Scientist: The target is a LytTR family transcriptional regulator from Plebeiobacterium sediminum.

Target sequence: MLKIVSSNRQIEYPNLYREPVFISPSYRNGFLVNKKHKYFMLKVCDIAYFIFENKNTYAVSFDKTFYNMNKTLESIETELNPADFFRTSRNTIINKEAFDNFELYFNGKLVVKLQNNLSDNIVISRAKAAAFKCWLDK

Starting binder: QNFFFFDEEEEEEDGNLEKEIRRMRAIRLTKDLIKDMRDFSKKMKKGKASKKEIKQMVRFVKLRLDDILRNLQ

Predicted structure:
């Protein structure tokens, strides 16, 4: 038994050869999804964006396939690595790997294009424009 | 009897669902555009829209109309 001693009162540990481990947040790696009768694992890295439309949330893969999700965009956002995904609006979350370019428009709006015509043009409000640019530049 | 119609109805139902999603998206994009134009109109009425901003708004309207049209095809 090795003791860790500091300038004050100490706590004994059974095995103290190792340094404390700082665990980074754990993010979701995939979603169990289905198309009709088949179920499969959709990897997060294969998802280009999420969109909420007609009371349903969809994940859209880089091959342009839509997968119905049984989760809200709010829930999905909390489970994704914020370095890789950004909530552009109440209806959309995009993968940084899907980003192609953006242009400045009136009133501080941005219009974002995803690569390979993966989506319609995505509008980012003035309120989110600075955060979006910062997110892209990380 | 209904077995044969079920198969065709399932394929048509899947196509109808995709059309419905696109239609609902077009409606949402239209509502968003109306709001943006309404907000910009208020800015113009207050005399706070430059010629550059007006041109940018026109370009934005054209871009969003193209998005709407793509969802109606």
């Amino acid at each position: 038994m090795l003791k860790i001693v500091s300038s004050n009162r100490q706590i004994e540990y059974p095995n103290l050869y190792r340094e404390p481990v700082f665990i980074s947040p754990s993010y979701r790696n995939g979603f169990l999804v289905n198309k009709k009768h088949k179920y499969f694992m959709l990897k997060v890295c294969d998802i280009a964006y999420f969109i909420f439309e007609n009371k349903n949330t969809y994940a859209v893969s880089f091959d342009k396939t839509f997968y119905n999700m049984n989760k809200t965009l709010e829930s999905i956002e909390t489970e994704l690595n914020p370095a890789d995904f950004f909530r552009t609006s109440r209806n959309t979350i995009i993968n940084k790997e899907a980003f192609d370019n953006f242009e400045l428009y009136f009133n501080g709006k941005l219009v974002v294009k995803l690569q390979n015509n993966l989506s319609d043009n995505i509008v980012i409000s003035r309120a989110k424009a600075a955060a979006f640019k910062c997110w892209l530049d990380k | 009897q209904n077995f044969f119609f079920f198969d065709e109805e399932e394929e048509e139902e899947d196509g109808n669902l995709e059309k419905e999603i696109r239609r609902m998206r077009a409606i949402r994009l239209t509502k968003d555009l109306i709001k943006d134009m309404r907000d910009f109109s208020k800015k113009m009425k207050k005399g706070k829209a430059s010629k550059k901003e007006i041109k940018q708004m026109v370009r934005f309207v054209k871009l969003r109309l193209d998005d709407i049209l793509r969802n109606l095809q």

Colleague: The structures and outcomes here are computed rather than measured, so real binding may differ.

Scientist: Does the candidate with Asp14→Glu and Met24→Gln, both in the binder's first helix, bind more strongly than the starting design?

Colleague: No, predicted binding stays about the same. Glu14 reaches a salt bridge with the target's Lys35, and Gln24 rests against the target's Asn54 as methionine did. The binder's Arg28, however, stops leaning on the target's Glu53. Neither mutation is kept.

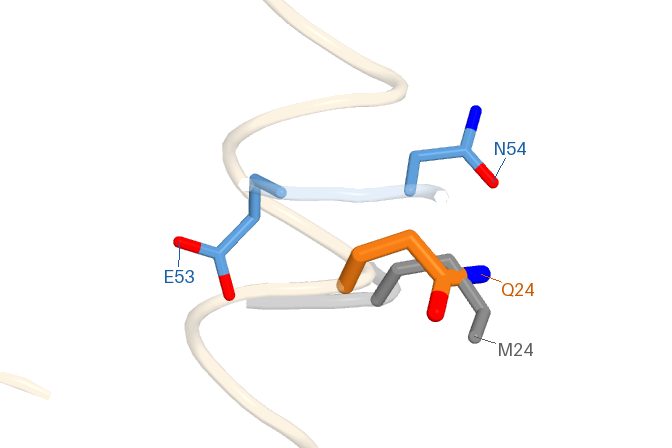
Met24→Gln beside the target's Glu53 and Asn54, with the old side chain gray, the new one orange and target residues blue. The close-ups each come from a single predicted structure, whose polar contacts are dashed; only those that persist from model to model count as bonds in the text.

Scientist: Which way does Gln56→Met, in the second helix, shift affinity?

Colleague: Neither way; predicted affinity is unchanged. Glutamine lies against the target's Phe106, and methionine touches Tyr105 as well. A nonpolar chain suits aromatic rings, but the added contact brings no evident gain, so Gln56 stays.

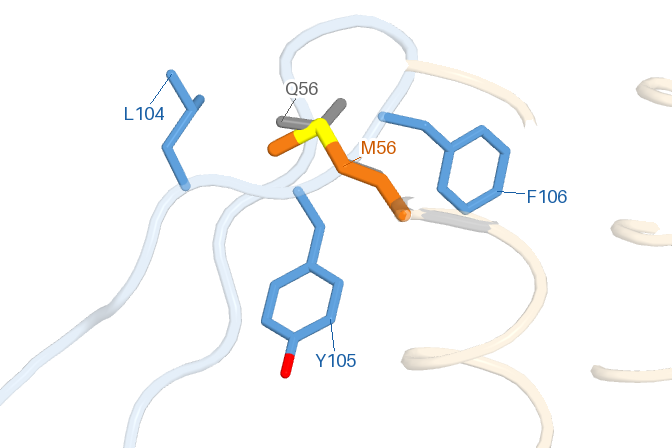
Gln56→Met with the target's Leu104, Tyr105 and Phe106.

Scientist: What happens to binding if we go with Asp67→Ala, further along that helix?

Colleague: It is predicted to weaken. Asp67 sits near the like charge of the target's Asp120, but it also hydrogen-bonds to the target's Asn121. Alanine removes both the repulsion and the bond, and the binder's Leu63 and Arg28 lose contacts too. The bond seems worth more than the charge relief, and Asp67 stays.

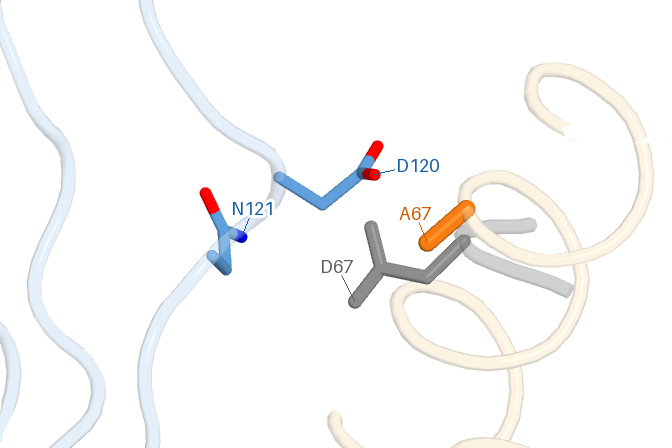
Asp67→Ala with the target's Asp120 and Asn121.

Scientist: Would the second-helix mutation Met57→Phe outcompete the best design so far?

Colleague: Yes, the prediction suggests it would. Both side chains meet the target's Phe106, a natural partner for a hydrophobic group, while the binder's Arg28 loses touch with the target's Asn91. The contacts alone don't explain the gain. Phe57 is carried forward.

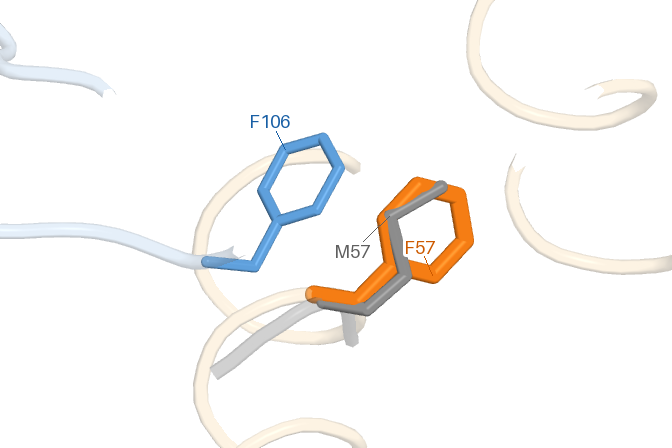
Met57→Phe against the target's Phe106.

Scientist: Does Lys43→Leu, late in the first helix, strengthen binding?

Colleague: Yes, it strengthens predicted binding. Lysine hydrogen-bonds to the target's Asn107 but brings a positive charge near the target's Arg126. Leucine nestles against Phe106 and Asn107 instead, and shedding that repulsion while covering an aromatic ring probably helps. The binder's Arg25 also gains a salt bridge to the target's Glu53, and the binder's own Glu53 bonds to the backbone of Asn107. Leu43 is kept.

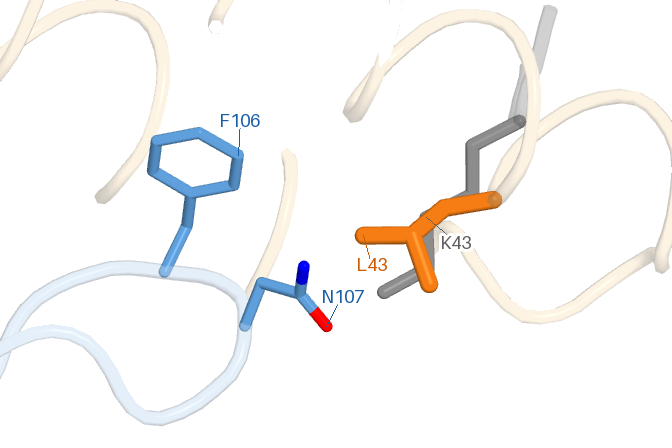
Lys43→Leu with the target's Phe106 and Asn107.

Scientist: In which direction do Glu13→Asp in the first helix and Arg64→Tyr in the second move affinity?

Colleague: Downward; predicted affinity drops. The shorter Asp13 loses the salt bridge to the target's Lys36. Tyr64 still touches the target's Val123 but lacks arginine's hydrogen bond to the Asn121 backbone, and neighboring Leu63 comes away from the target. Either mutation could be responsible, and both are dropped.

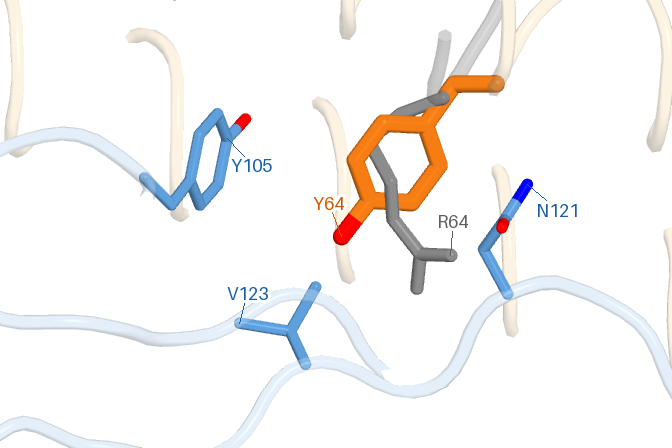
Arg64→Tyr with the target's Tyr105, Asn121 and Val123.

Scientist: What happens if we pair Asp14→Glu with Leu63→Arg in the second helix?

Colleague: Nothing much; modelled binding is roughly unchanged. Glu14 again pairs with the target's Lys35. Arg63 gives up leucine's contact with the target's Val111 and Asn121 for a salt bridge to Glu103, while the binder's Glu13 loses its bridge to Lys36. Gains and losses may cancel, and neither mutation is adopted.

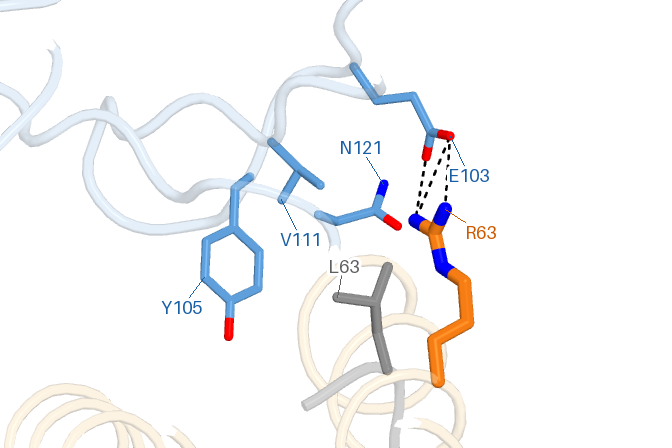
Leu63→Arg with the target's Glu103, Tyr105, Val111 and Asn121.

Scientist: Would Glu13→Gln alone outcompete the best design so far?

Colleague: Plausibly not; they look evenly matched in the prediction. Neutral glutamine gives up the salt bridge to the target's Lys36 at no clear cost, so Glu13 stays but seems dispensable. That suggests Arg64→Tyr was the more damaging half of the earlier pair, though it is never tried alone.

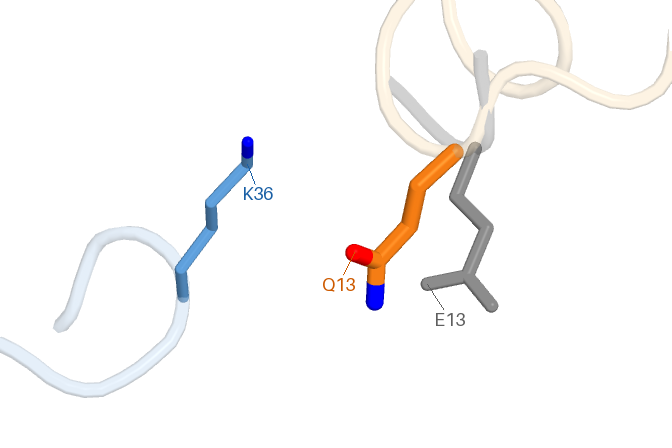
Glu13→Gln near the target's Lys36.

Scientist: Do Arg25→Leu, in the first helix, and Arg64→Glu together strengthen binding?

Colleague: No, predicted binding gets far weaker, and the binder has no reliable placement, so its new contacts can't be read. Arg25 had formed salt bridges with the target's Glu53 and Asp120, and Arg64 had bonded to the Asn121 backbone. Removing positive charges and adding a negative one near this acidic surface is a likely cause, though the blame can't be divided. Both arginines stay.

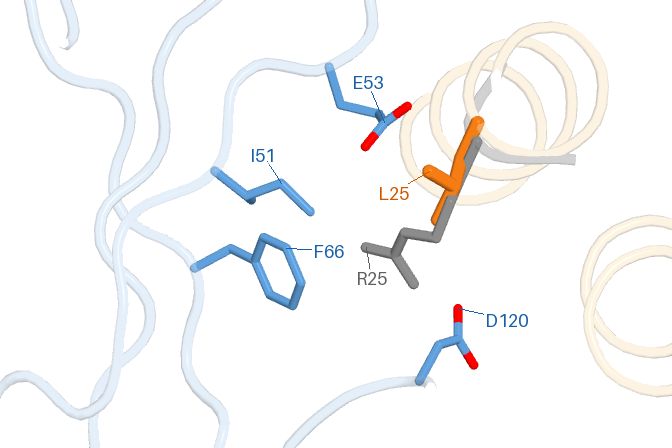
Arg25→Leu, with the variant laid onto the earlier design's pose, beside the target's Ile51, Glu53, Phe66 and Asp120.

Scientist: Which way does Gln56→Gly shift affinity?

Colleague: Downward, according to the prediction. Gln56 now lies against the target's Tyr105 and Phe106, whereas glycine only grazes Phe106, and the binder's contacts with nearby Asn107 fall away. Since methionine was tolerated, the position probably needs a side chain to cover the rings, and glycine also tends to loosen helices. Gln56 stays.

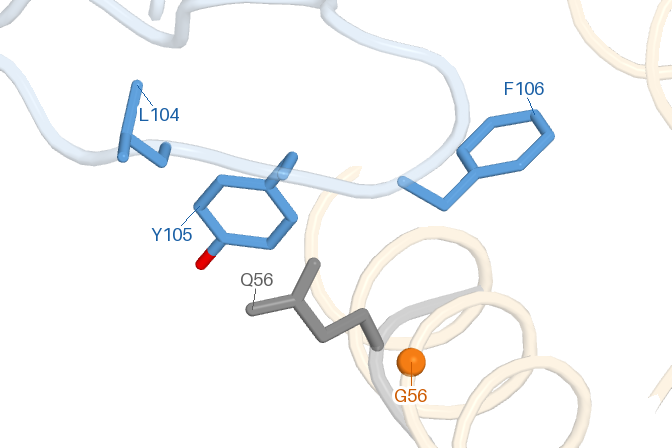
Gln56→Gly with the target's Leu104, Tyr105 and Phe106.

Scientist: What happens to binding with Asp67→Leu?

Colleague: It is expected to get much weaker. Like alanine, leucine touches the target's Asp120 but can't hydrogen-bond to Asn121, and the binder's Arg28 loses its close fit with the target's Glu53 and Asn91. A bulky nonpolar group crowding a carboxylate may explain why it fares worse than alanine. It is not kept.

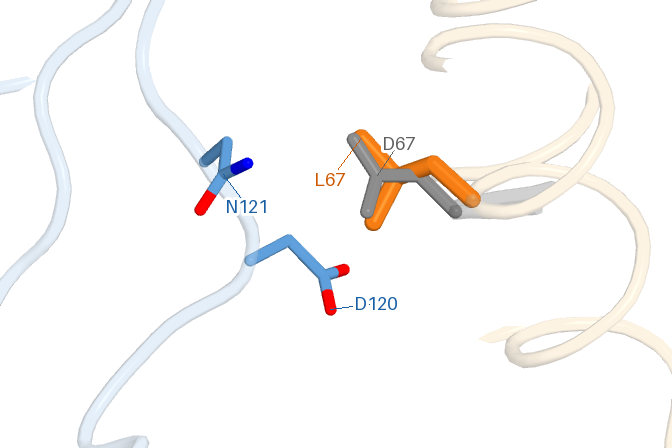
Asp67→Leu with the target's Asp120 and Asn121.

Scientist: Would Phe57→Val outcompete the best design so far?

Colleague: Yes, the prediction favors it. Valine still meets the target's Phe106. The binder's Asp36 gains a hydrogen bond to the target's Tyr105 and its Leu29 settles against Asp120, although Glu13, Leu43 and Gln56 lose contacts. Phenylalanine beat methionine and valine beats phenylalanine, so size alone is no explanation; the interface may simply seat differently. Val57 is carried forward.

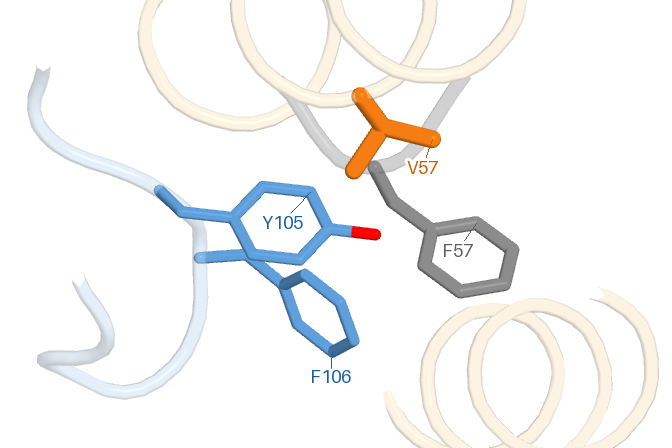
Phe57→Val with the target's Tyr105 and Phe106.

Scientist: Does Leu29→Val, in the first helix, strengthen binding?

Colleague: No, predicted binding gets weaker. Both residues touch the target's Asp120, and the other changes are small, with the binder's Gln56 leaving Leu104 and its Met24 meeting the target's Glu53. The contacts give no clear reason, though valine is shorter and generally less suited to a helix. Leu29 stays.

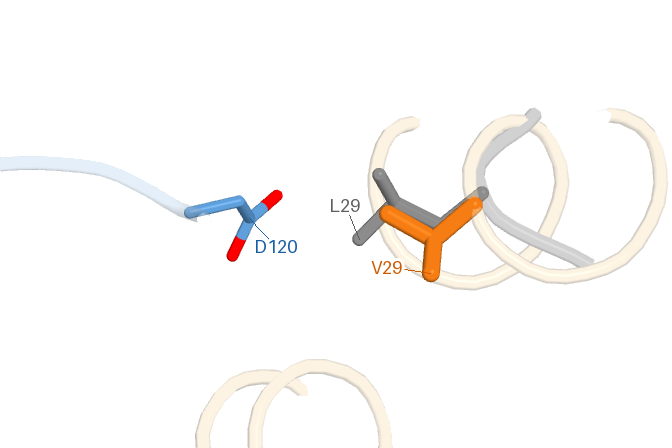
Leu29→Val beside the target's Asp120.

Scientist: In which direction do Met24→Ser and Asp67→Glu shift affinity?

Colleague: Upward; predicted affinity rises. Where methionine only leaned on the target's Asn54, serine's small hydroxyl-bearing side chain finds hydrogen bonds to the target's Glu53 and the Asn54 backbone. Glu67 preserves the hydrogen bonding to Asn121 that alanine and leucine lost, despite remaining near Asp120. The binder's Asp39 also gains a salt bridge to the target's Lys109. Neither mutation can take the credit alone, and both are kept.

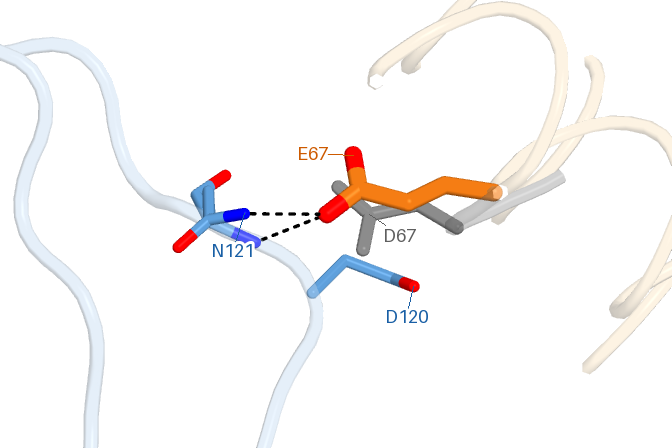
Asp67→Glu with the target's Asp120 and Asn121.

Scientist: What happens if we go with Asp14→Arg?

Colleague: Nothing really; computed binding is roughly unchanged. Aspartate only brushes the target's Lys36, and arginine finds no lasting partner. With even a charge reversal tolerated, the position appears peripheral. Asp14 stays.

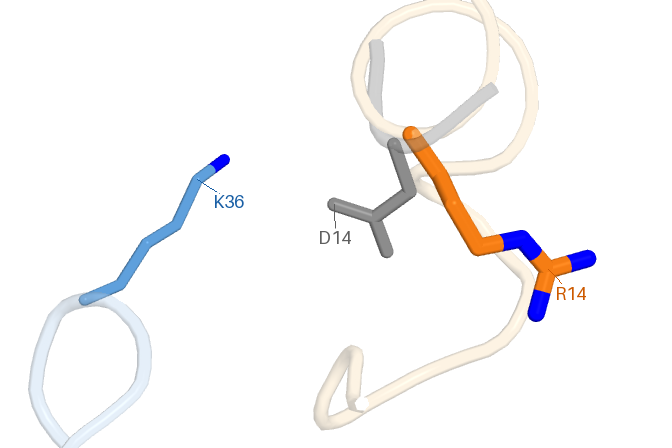
Asp14→Arg near the target's Lys36.

Scientist: Would Phe6→Met, in a loop near the binder's N-terminus, outcompete the best design so far?

Colleague: Plausibly not; they are predicted to be evenly matched. The ring makes only glancing contact with the target's Lys36 and methionine makes none consistently, so there seems little to lose. Phe6 stays.

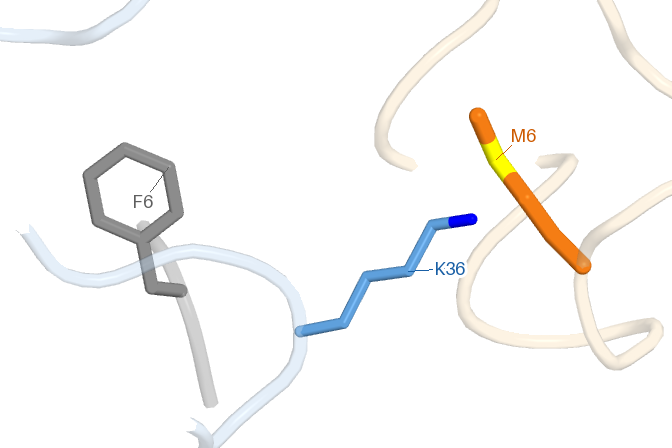
Phe6→Met near the target's Lys36, with the old binder laid onto the new pose.

Scientist: Does Gln1→Pro strengthen binding?

Colleague: No, predicted binding stays about the same. Neither residue at this tip of the binder holds any contact with the target, and Gln1 stays.

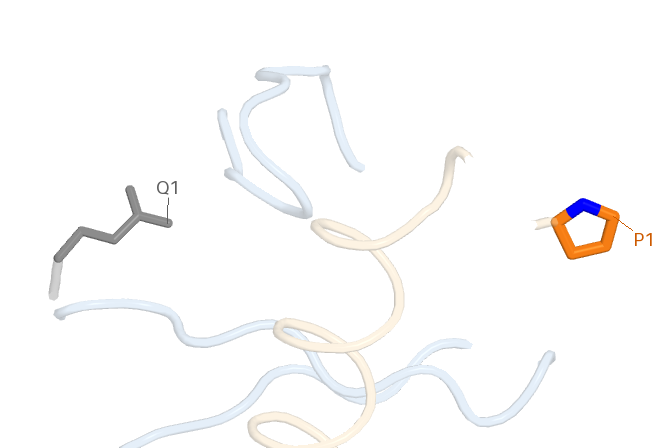
Gln1→Pro, with the old binder laid onto the new pose and no target residue close enough to draw.

Scientist: Which design is best overall?

Colleague: The one carrying Met24→Ser, Lys43→Leu, Met57→Val and Asp67→Glu. It is predicted to bind far better than the start, and its interface is modelled with confidence.

Final binder: QNFFFFDEEEEEEDGNLEKEIRRSRAIRLTKDLIKDMRDFSKLMKKGKASKKEIKQVVRFVKLRLDEILRNLQ

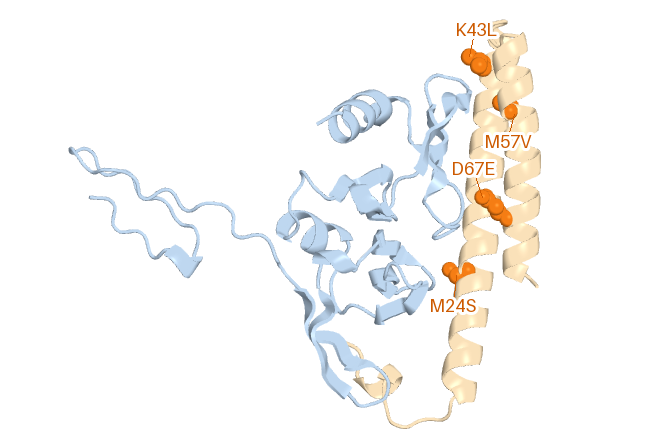
The final complex, with the target pale blue, the binder pale orange and side chains that differ from the start as orange spheres.

Scientist: So what does this target want from a binder?

Colleague: The predictions favor hydrophobic cover around the target's Tyr105 and Phe106. The binder's Phe40 and Val57 meet Phe106, Phe60 spans Tyr105, Val111 and Val123, and position 56 needs a real side chain, such as glutamine or methionine. Leucine is preferred to lysine at 43, near the target's Arg126, although its direct contacts fade in the final model. Around this patch, the binder's Asp36 and Asp39 pair with Lys109, and Arg59 with Glu103.

At the target's Glu53, Asp120 and Asn121, they favor charges and hydrogen bonds. That means arginines at binder positions 25, 28 and 64, and a hydrogen-bonding side chain such as aspartate or glutamate at 67, with Ser24 and Glu67 favored as a pair. Nearby, Ile21 rests on the target's Tyr58 and Phe66, and leucine is preferred to valine at 29.

The predictions argue against nonpolar residues at 67, glycine at 56, and replacing Arg25 and Arg64 together. Positions 1, 6, 13 and 14 seem to matter little, and salt bridges to the target's Lys35 or Lys36 offer no clear predicted gain.